User: How can a binder hold an exposed β-strand, where backbone hydrogen-bonding groups lie among both greasy and charged side chains? The site is on RsmD, a 16S rRNA methyltransferase from Chloroflexota, and the binder is a nanobody.

Target: MRVIAGKAKGHSLKCPKEPHIRPTADMIRGAIFSALESLPIDWTPTLDLYAGTGALGIEALSRGAEEADFVEQNPKCCSIIKENLEHTGFTEKARVYRLEARKAIRTLHKQYGLVFMDPPYSDRTTQTIMKDMASSDLVGRQSTIVMEHSQRTNPESSYGEFQMTKRLRHGDTCVSIFRQGGGPN

Starting design: QVQLQESGGGLVQAGGSLRLSCAASGGTDSILTMAWFRQAPGKAREFAAGIQKYVIDNDYEDSVKGRFTISRDNAKNTMYLQMNSLKPEDTAVYYCAASNGLGWRKLKSPSFYKYWGKGTQVTVSS

In silico complex, binder last:
């Protein structure tokens, strides 16, 4: 897989060698960022909560985010994220946290403009992590939450103050985008 | 109340090594960041190295990268600074510092840290 656009366009990203792992396809990443660029979104800082290889957070950095935090529980994946950050030249704009996603929501003290979540596919996990994030101090009125889920998972249309504003579909994968209905100035 | 005690300073010739220790006591469960600062004679206190809970990499001031290694023993509540290839310009009082936060951009600022040790002298002779 490769960085699709921005300062690191075309750089390859190291991926796990496991044959049953299906990383986010370049097409889905392209669609996500196309949708995000059509919105008045502040991308800094970005949180990649189930970071995996770091592809989503690194794409955000390549496209102009000034800072990204990566949360990943698996130590091998953390090493891959570090290698990918070094290869793409974003080490100084990134922080990699090794801990479980729900604990990260309780432990981090920063408000994010853009949050990516790609939890393991299950209805319970998807609902739980979205509820935790939407009620956390990590997000606020200017935040955008991007959740990847299977087409068989139906997220609620709202979580607290966050409303689903867009849903993308590519094959068996869906991406739901949530924002708060904040008023204009 | 958190208290920090440095040890391991001393006199060493250029090219030598020292290992500093910072023992933390008191309500240490809330400490998320620890760091070493140093103050050379006539200069401001400056960041040398930092270590944050849950963060996979440690942070270093550019002039010490590759020579200094920060580490932490959570069982002993003790932070270490292994200083190799010491130079005369490393001569300073070294201070241990601790914070309850994970503020990445702020970790190099003395104002980020709530708790401080009294310092230990490191002198590197030519």
């Amino acid at each position: 897989m490769r960085v699709i656009a921005g300062k690191a366009k075309g750089h390859s990203l190291k991926c796990p060698k496991e044959p049953h792992i299906r990383p986010t396809a370049d097409m889905i990443r392209g669609a996500i960022f196309s949708a995000l660029e059509s919105l008045p979104i502040d991308w800094t800082p970005t949180l990649d909560l189930y970071a995996g290889t770091g592809a989503l957070g690194i794409e955000a950095l390549s496209r102009g985010a000034e800072e990204a935090d990566f949360v990943e529980q698996n130590p091998k994946c953390c090493s891959i994220i570090k290698e990918n950050l070094e290869h793409t030249g974003f080490t100084e704009k990134a922080r990699v946290y090794r801990l479980e996603a729900r604990k990260a929501i309780r432990t981090l003290h920063k408000q994010y403009g853009l949050v990516f979540m790609d939890p393991p596919y299950s209805d319970r996990t998807t609902q739980t992590i979205m509820k935790d994030m939407a009620s956390s101090d990590l997000v606020g009125r200017q935040s955008t939450i991007v959740m990847e889920h299977s087409q068989r998972t139906n997220p609620e249309s709202s979580y607290g103050e966050f409303q689903m504003t867009k849903r993308l579909r590519h094959g068996d994968t869906c991406v739901s985008i949530f924002r708060q209905g904040g008023g204009p100035n | 109340q958190v208290q920090l005690q440095e040890s391991g300073g001393g006199l060493v010739q250029a090219g030598g090594s020292l290992r500093l220790s910072c023992a933390a006591s008191g309500g240490t469960d809330s400490i998320l960041t620890m760091a070493w600062f140093r103050q050379a004679p006539g200069k401001a206190r400056e960041f040398a190295a930092g270590i944050q809970k849950y963060v996979i990499d440690n942070d270093y001031e550019d002039s010490v990268k590759g020579r200094f290694t920060i580490s932490r023993d959570n069982a002993k509540n003790t932070m270490y600074l292994q200083m190799n290839s010491l130079k005369p310009e490393d001569t300073a009082v070294y201070y241990c510092a601790a914070s309850n936060g994970l503020g990445w951009r702020k970790l190099k600022s003395p104002s980020f840290y709530k708790y401080w040790g009294k310092g230990t002298q490191v002198t590197v002779s030519s």

Expert: The structures and outcomes here are all computed predictions, untested by experiment. Numbering runs sequentially along each chain, without an antibody scheme.

In the binder's CDR2, Y54 and I56 pair backbone to backbone with target R98 and V96, while V55 rests on R95 and Y97. Binder D57 and D59 form salt bridges with target K82 and R95, respectively. From CDR3, W104 lies against target E67 and E92 through R95.

User: With that as the baseline, does Y54F+D57I hurt or help binding?

Expert: It is predicted to hurt badly, so the baseline stays. Binder Y54 touches target L99, K103 and T107 and hydrogen-bonds to K103. Phenylalanine lacks its hydroxyl, and isoleucine cannot replace the salt bridge from D57 to target K82. The variant cannot be placed reliably, and either mutation could be responsible.

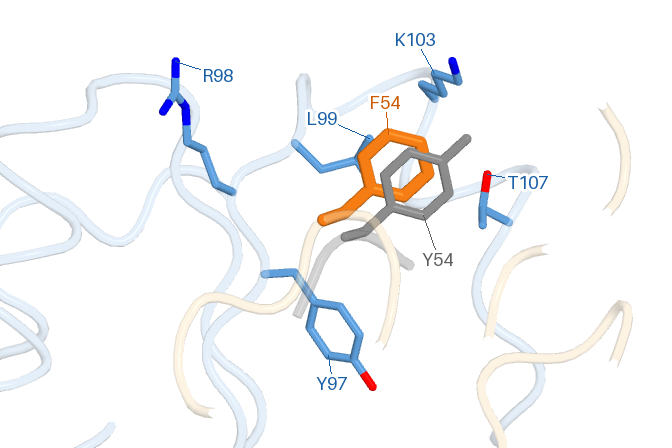
Y54F is shown near target Y97, R98, L99, K103 and T107, with the old side chain gray, the new one orange and target residues blue. The close-ups each come from a single predicted structure, whose polar contacts are dashed; the discussion ignores those that don't recur across predictions.

User: Is the effect of G103R on affinity positive, negative or null?

Expert: Positive in the prediction, and this becomes the baseline. The CDR3 glycine has no steady contact, whereas arginine grazes target H109. Binder W104 also gains a hydrogen bond to target D69 and leaves E92, so the benefit may come from how the loop settles.

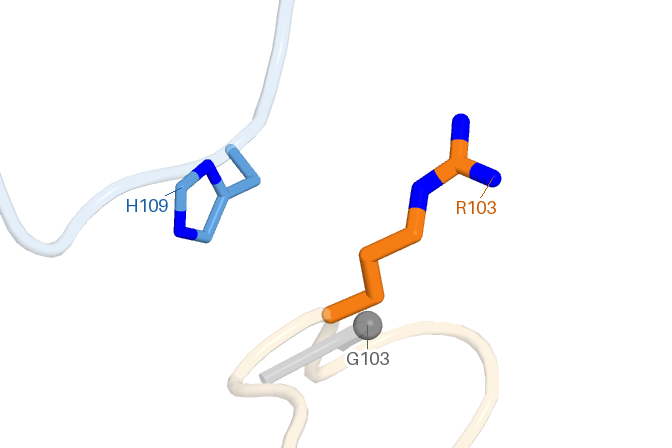
G103R is shown with target H109.

User: Should Q52M+S109R be considered a gain-of-binding variant?

Expert: Yes, it gains predicted binding, and both mutations carry forward. Binder Q52 only brushes target R95 in the baseline, and methionine makes no steady contact. Binder position 109 makes none before or after. The contacts do not explain this gain.

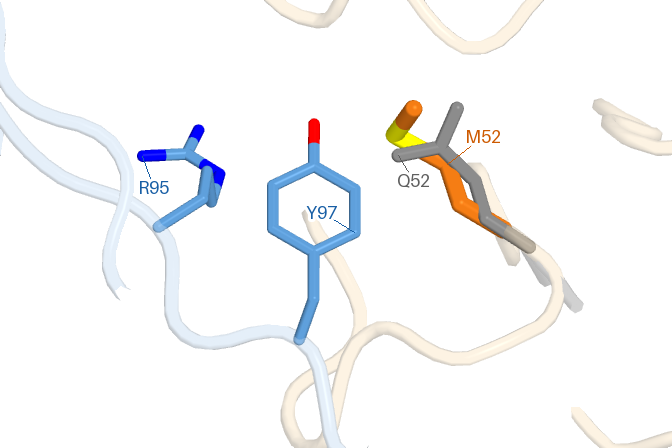
Q52M is shown with target R95 and Y97.

User: Is the interaction likely to be reinforced by I56L+L102F?

Expert: No, it is predicted to be severely undermined, and neither mutation is kept. Binder I56 fits against target C78, K82, V96 and R98, while L102 lies on target Y97 and hydrogen-bonds to it through its own backbone. The variant has no dependable bound arrangement. Shifted branching at 56 or extra bulk at 102 might spoil the fit, but this trial cannot separate them.

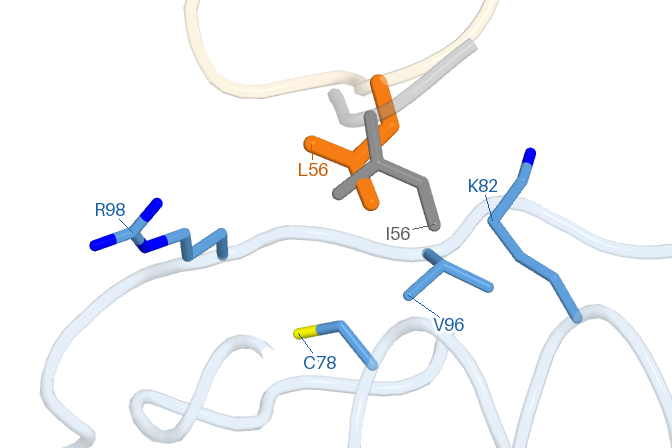
I56L is shown with target C78, K82, V96 and R98.

User: Would Y54S strengthen the binder's grip?

Expert: No, the modelled grip weakens greatly, so tyrosine stays. Serine has a hydroxyl but is probably too short to cover target L99 and T107 or reach K103 as Y54 does. No trustworthy placement emerges for the variant.

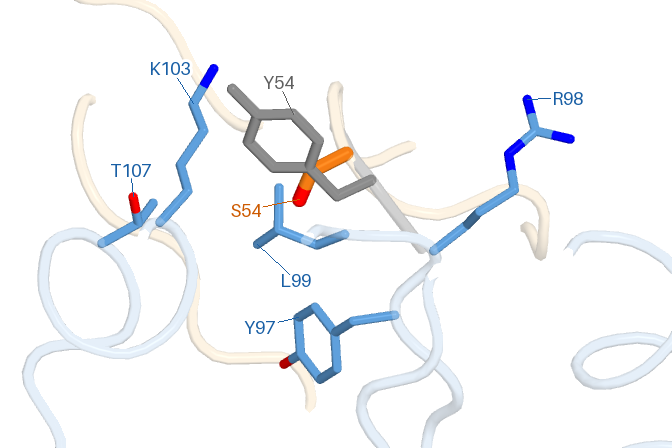
Y54S is laid onto the baseline's pose, with target Y97, R98, L99, K103 and T107.

User: Does V55I+I56V help or hurt?

Expert: It hurts predicted binding and is dropped. Binder I55 touches target R95 and Y97, just as valine does. Binder V56 retains the backbone pairing and the packing on target C78 and V96, but loses K82 and R98. The missing methyl group is a plausible cause, although the added one at 55 may also matter.

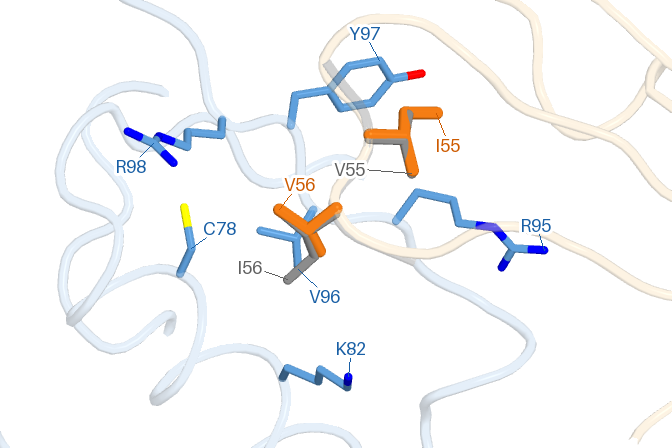
V55I+I56V is shown with target C78, K82 and R95 through R98.

User: What effect does D57E+D59F have on affinity?

Expert: A strongly negative one is predicted, leaving the baseline unchanged. Binder E57 keeps the salt bridge to target K82 but sits near the like-charged E86. Binder F59 trades a salt bridge with target R95 for packing, and V55 loses touch with that arginine. Repulsion and the lost charge pair could both contribute.

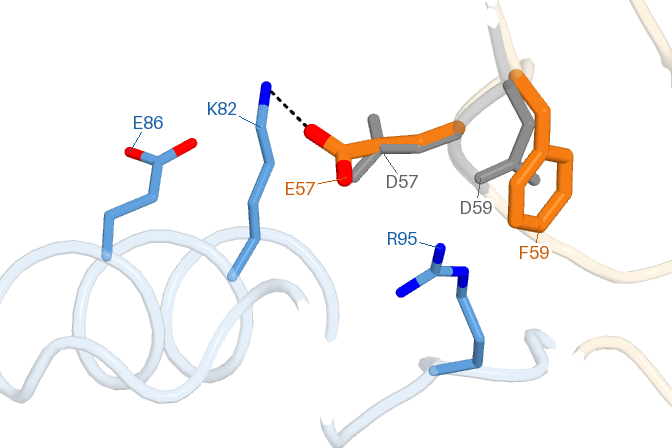
D57E+D59F is shown with target K82, E86 and R95.

User: Does D57Q+N100T count as a gain-of-binding variant?

Expert: Yes, computed binding improves, and the pair joins the baseline. Binder Q57 gives up the salt bridge but still leans on target K82, adds contact with R95 and V96, and hydrogen-bonds to the V96 backbone. A longer, neutral amide seems well suited to the strand's exposed edge. Binder position 100 has no steady contact either way, which points toward D57Q without isolating it.

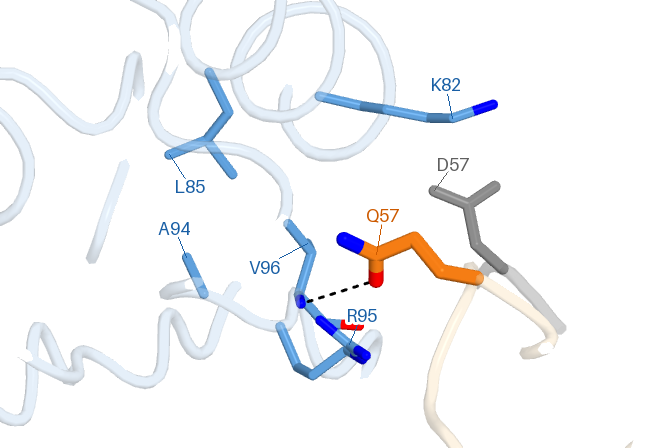
D57Q is shown with target K82, L85, A94, R95 and V96.

User: Is Y54H likely to reinforce the interaction?

Expert: No, it is expected to undermine it, and it is set aside. Histidine preserves the backbone bond to target R98 and the contact with L99, but loses T107 and the hydrogen bond to K103. The smaller ring apparently falls short of the helix bearing those two residues.

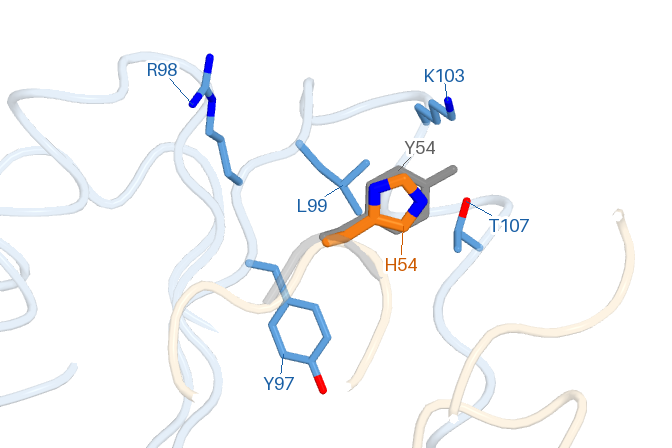
Y54H is shown with target Y97, R98, L99, K103 and T107.

User: Would V55A tighten the grip?

Expert: No, the predicted grip weakens, so valine remains. Alanine touches target Y97 but no longer R95. Binder Q57 also loses target R95 and V96, including its hydrogen bond, suggesting that valine helps position this stretch of CDR2. New contacts from binder Y54 to target Y97 and binder W104 to target E92 do not appear to compensate.

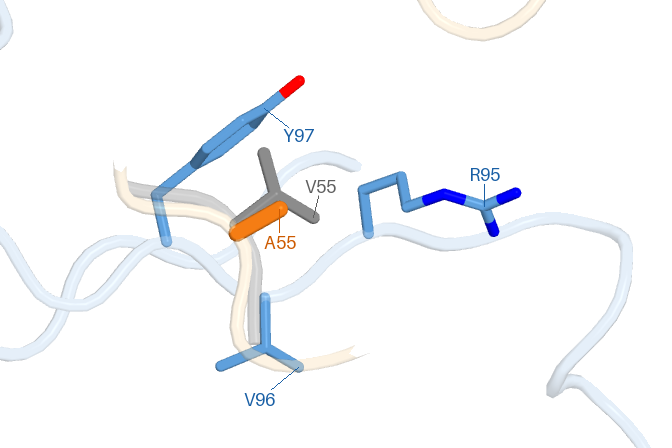
V55A is shown with target R95, V96 and Y97.

User: Does V55L hurt or help?

Expert: It hurts modelled binding greatly and is not kept. Leucine adds target V96 to valine's contacts with R95 and Y97. However, binder D59 loses its salt bridge to R95, L102 its backbone bond to Y97, and Q57 its packing on V96. Binder R103 settles against target H109, while binder R105 approaches the like-charged target K110. The longer side chain seems to fit at its neighbours' expense.

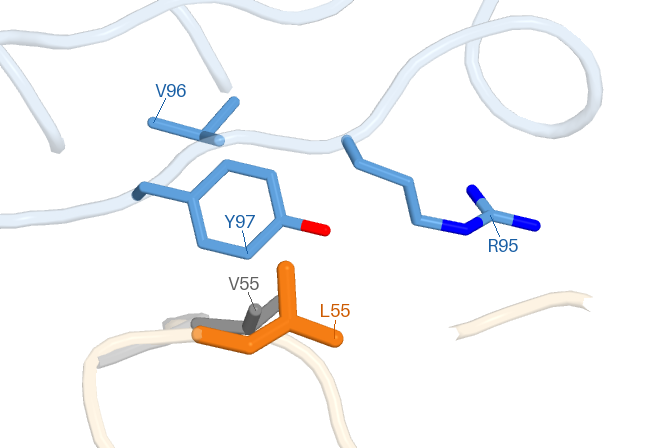
V55L is shown with target R95, V96 and Y97.

User: Is Y54N positive, negative or null for affinity?

Expert: Sharply negative in the prediction, so the baseline holds. Asparagine keeps the backbone pairing with target R98 and touches L99, but tyrosine's contacts with K103 and T107 vanish. A polar group seems of little use here without the ring's reach and surface.

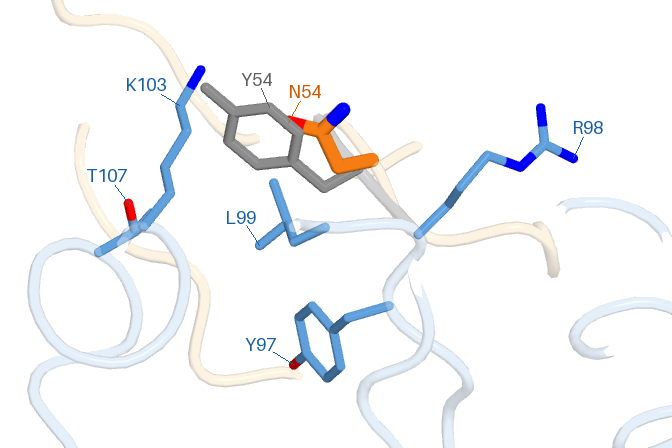
Y54N is shown with target Y97, R98, L99, K103 and T107.

User: Is V55E+I56V a gain-of-binding variant?

Expert: No, it loses much predicted binding and is discarded. The variant cannot be placed with confidence. Glutamate puts a charge where binder V55 packs against target R95 and Y97, and valine shortens the side chain facing target C78, K82 and V96. A nearby arginine does not guarantee a useful salt bridge, though neither mutation can be blamed alone.

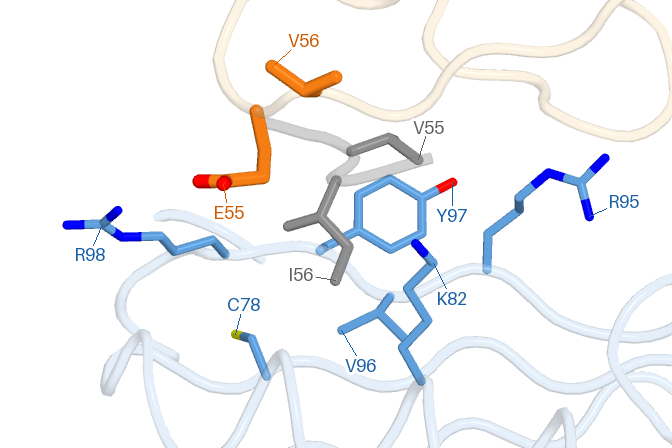
V55E+I56V is laid onto the baseline's pose, with target C78, K82 and R95 through R98.

User: Is the interaction likely to be reinforced by Y54D+R103K?

Expert: No, the computed interaction is much weaker, and neither is retained. Binder D54 holds target R98 and L99 but loses the helix contacts. The binder's new lysine loses arginine's faint contact with target H109 and K110.

Binder L102 also loses its hydrogen bond to target Y97, and R105 its salt bridge to target E67, while D59 nears the acidic target E92. Fresh packing of binder M52 on target R95 and L102 on target H109 seems insufficient. Each mutation's share is unclear.

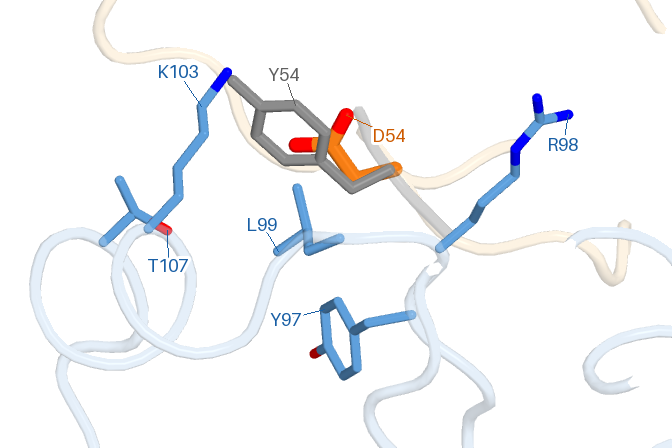
Y54D is shown with target Y97, R98, L99, K103 and T107.

User: Would Y54I strengthen the grip?

Expert: No, the expected grip is far weaker, and the baseline stands. No reliable bound structure emerges. Isoleucine is hydrophobic, but it lacks both the flat ring that meets target L99 and T107 and a hydroxyl for K103, so greasiness alone appears inadequate.

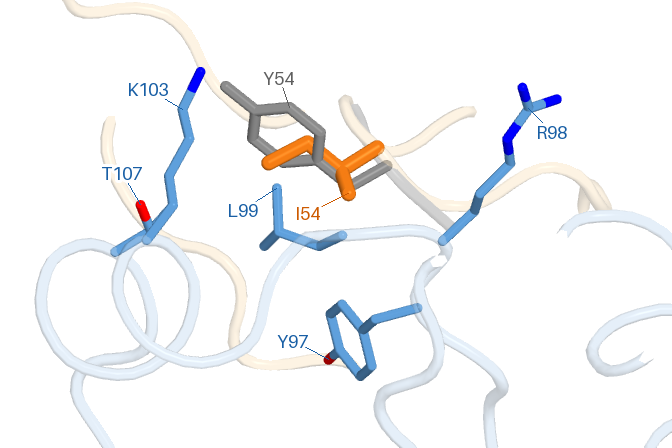
Y54I is laid onto the baseline's pose, with target Y97, R98, L99, K103 and T107.

User: Which design is best overall?

Expert: The one carrying Q52M+D57Q+N100T+G103R+S109R. It is predicted to bind far better than the start, and its interface is modelled with confidence.

Final design: QVQLQESGGGLVQAGGSLRLSCAASGGTDSILTMAWFRQAPGKAREFAAGIMKYVIQNDYEDSVKGRFTISRDNAKNTMYLQMNSLKPEDTAVYYCAASTGLRWRKLKRPSFYKYWGKGTQVTVSS

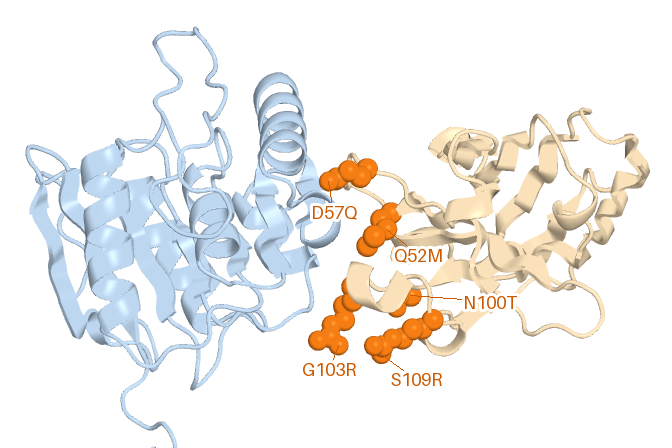
The final complex is shown with the target pale blue, the binder pale orange and the side chains that differ from the start as orange spheres.

User: What does this target want from a binder?

Expert: The predictions favor a CDR2 that pairs its backbone with target V96 and R98 and carries closely fitted side chains. They prefer tyrosine at binder position 54, reaching target L99, K103 and T107, and valine at 55, against R95 and Y97. On evidence from paired mutations only, they also favor isoleucine at 56 against target C78 and K82, glutamine at 57 for the V96 backbone, and aspartate at 59 opposite R95.

In CDR3, the modelled support comes from L102 on target Y97, W104 across E67 and K93 through R95 with a hydrogen bond to D69, and R105 paired with E67, although W104 and R105 are never varied. Arginine outperforms glycine at binder position 103.

The predictions disfavor smaller or aliphatic replacements for Y54, shrinking or lengthening V55 and, more tentatively, reshaping I56, bringing an acid near target E86 or giving up the salt bridge to target R95.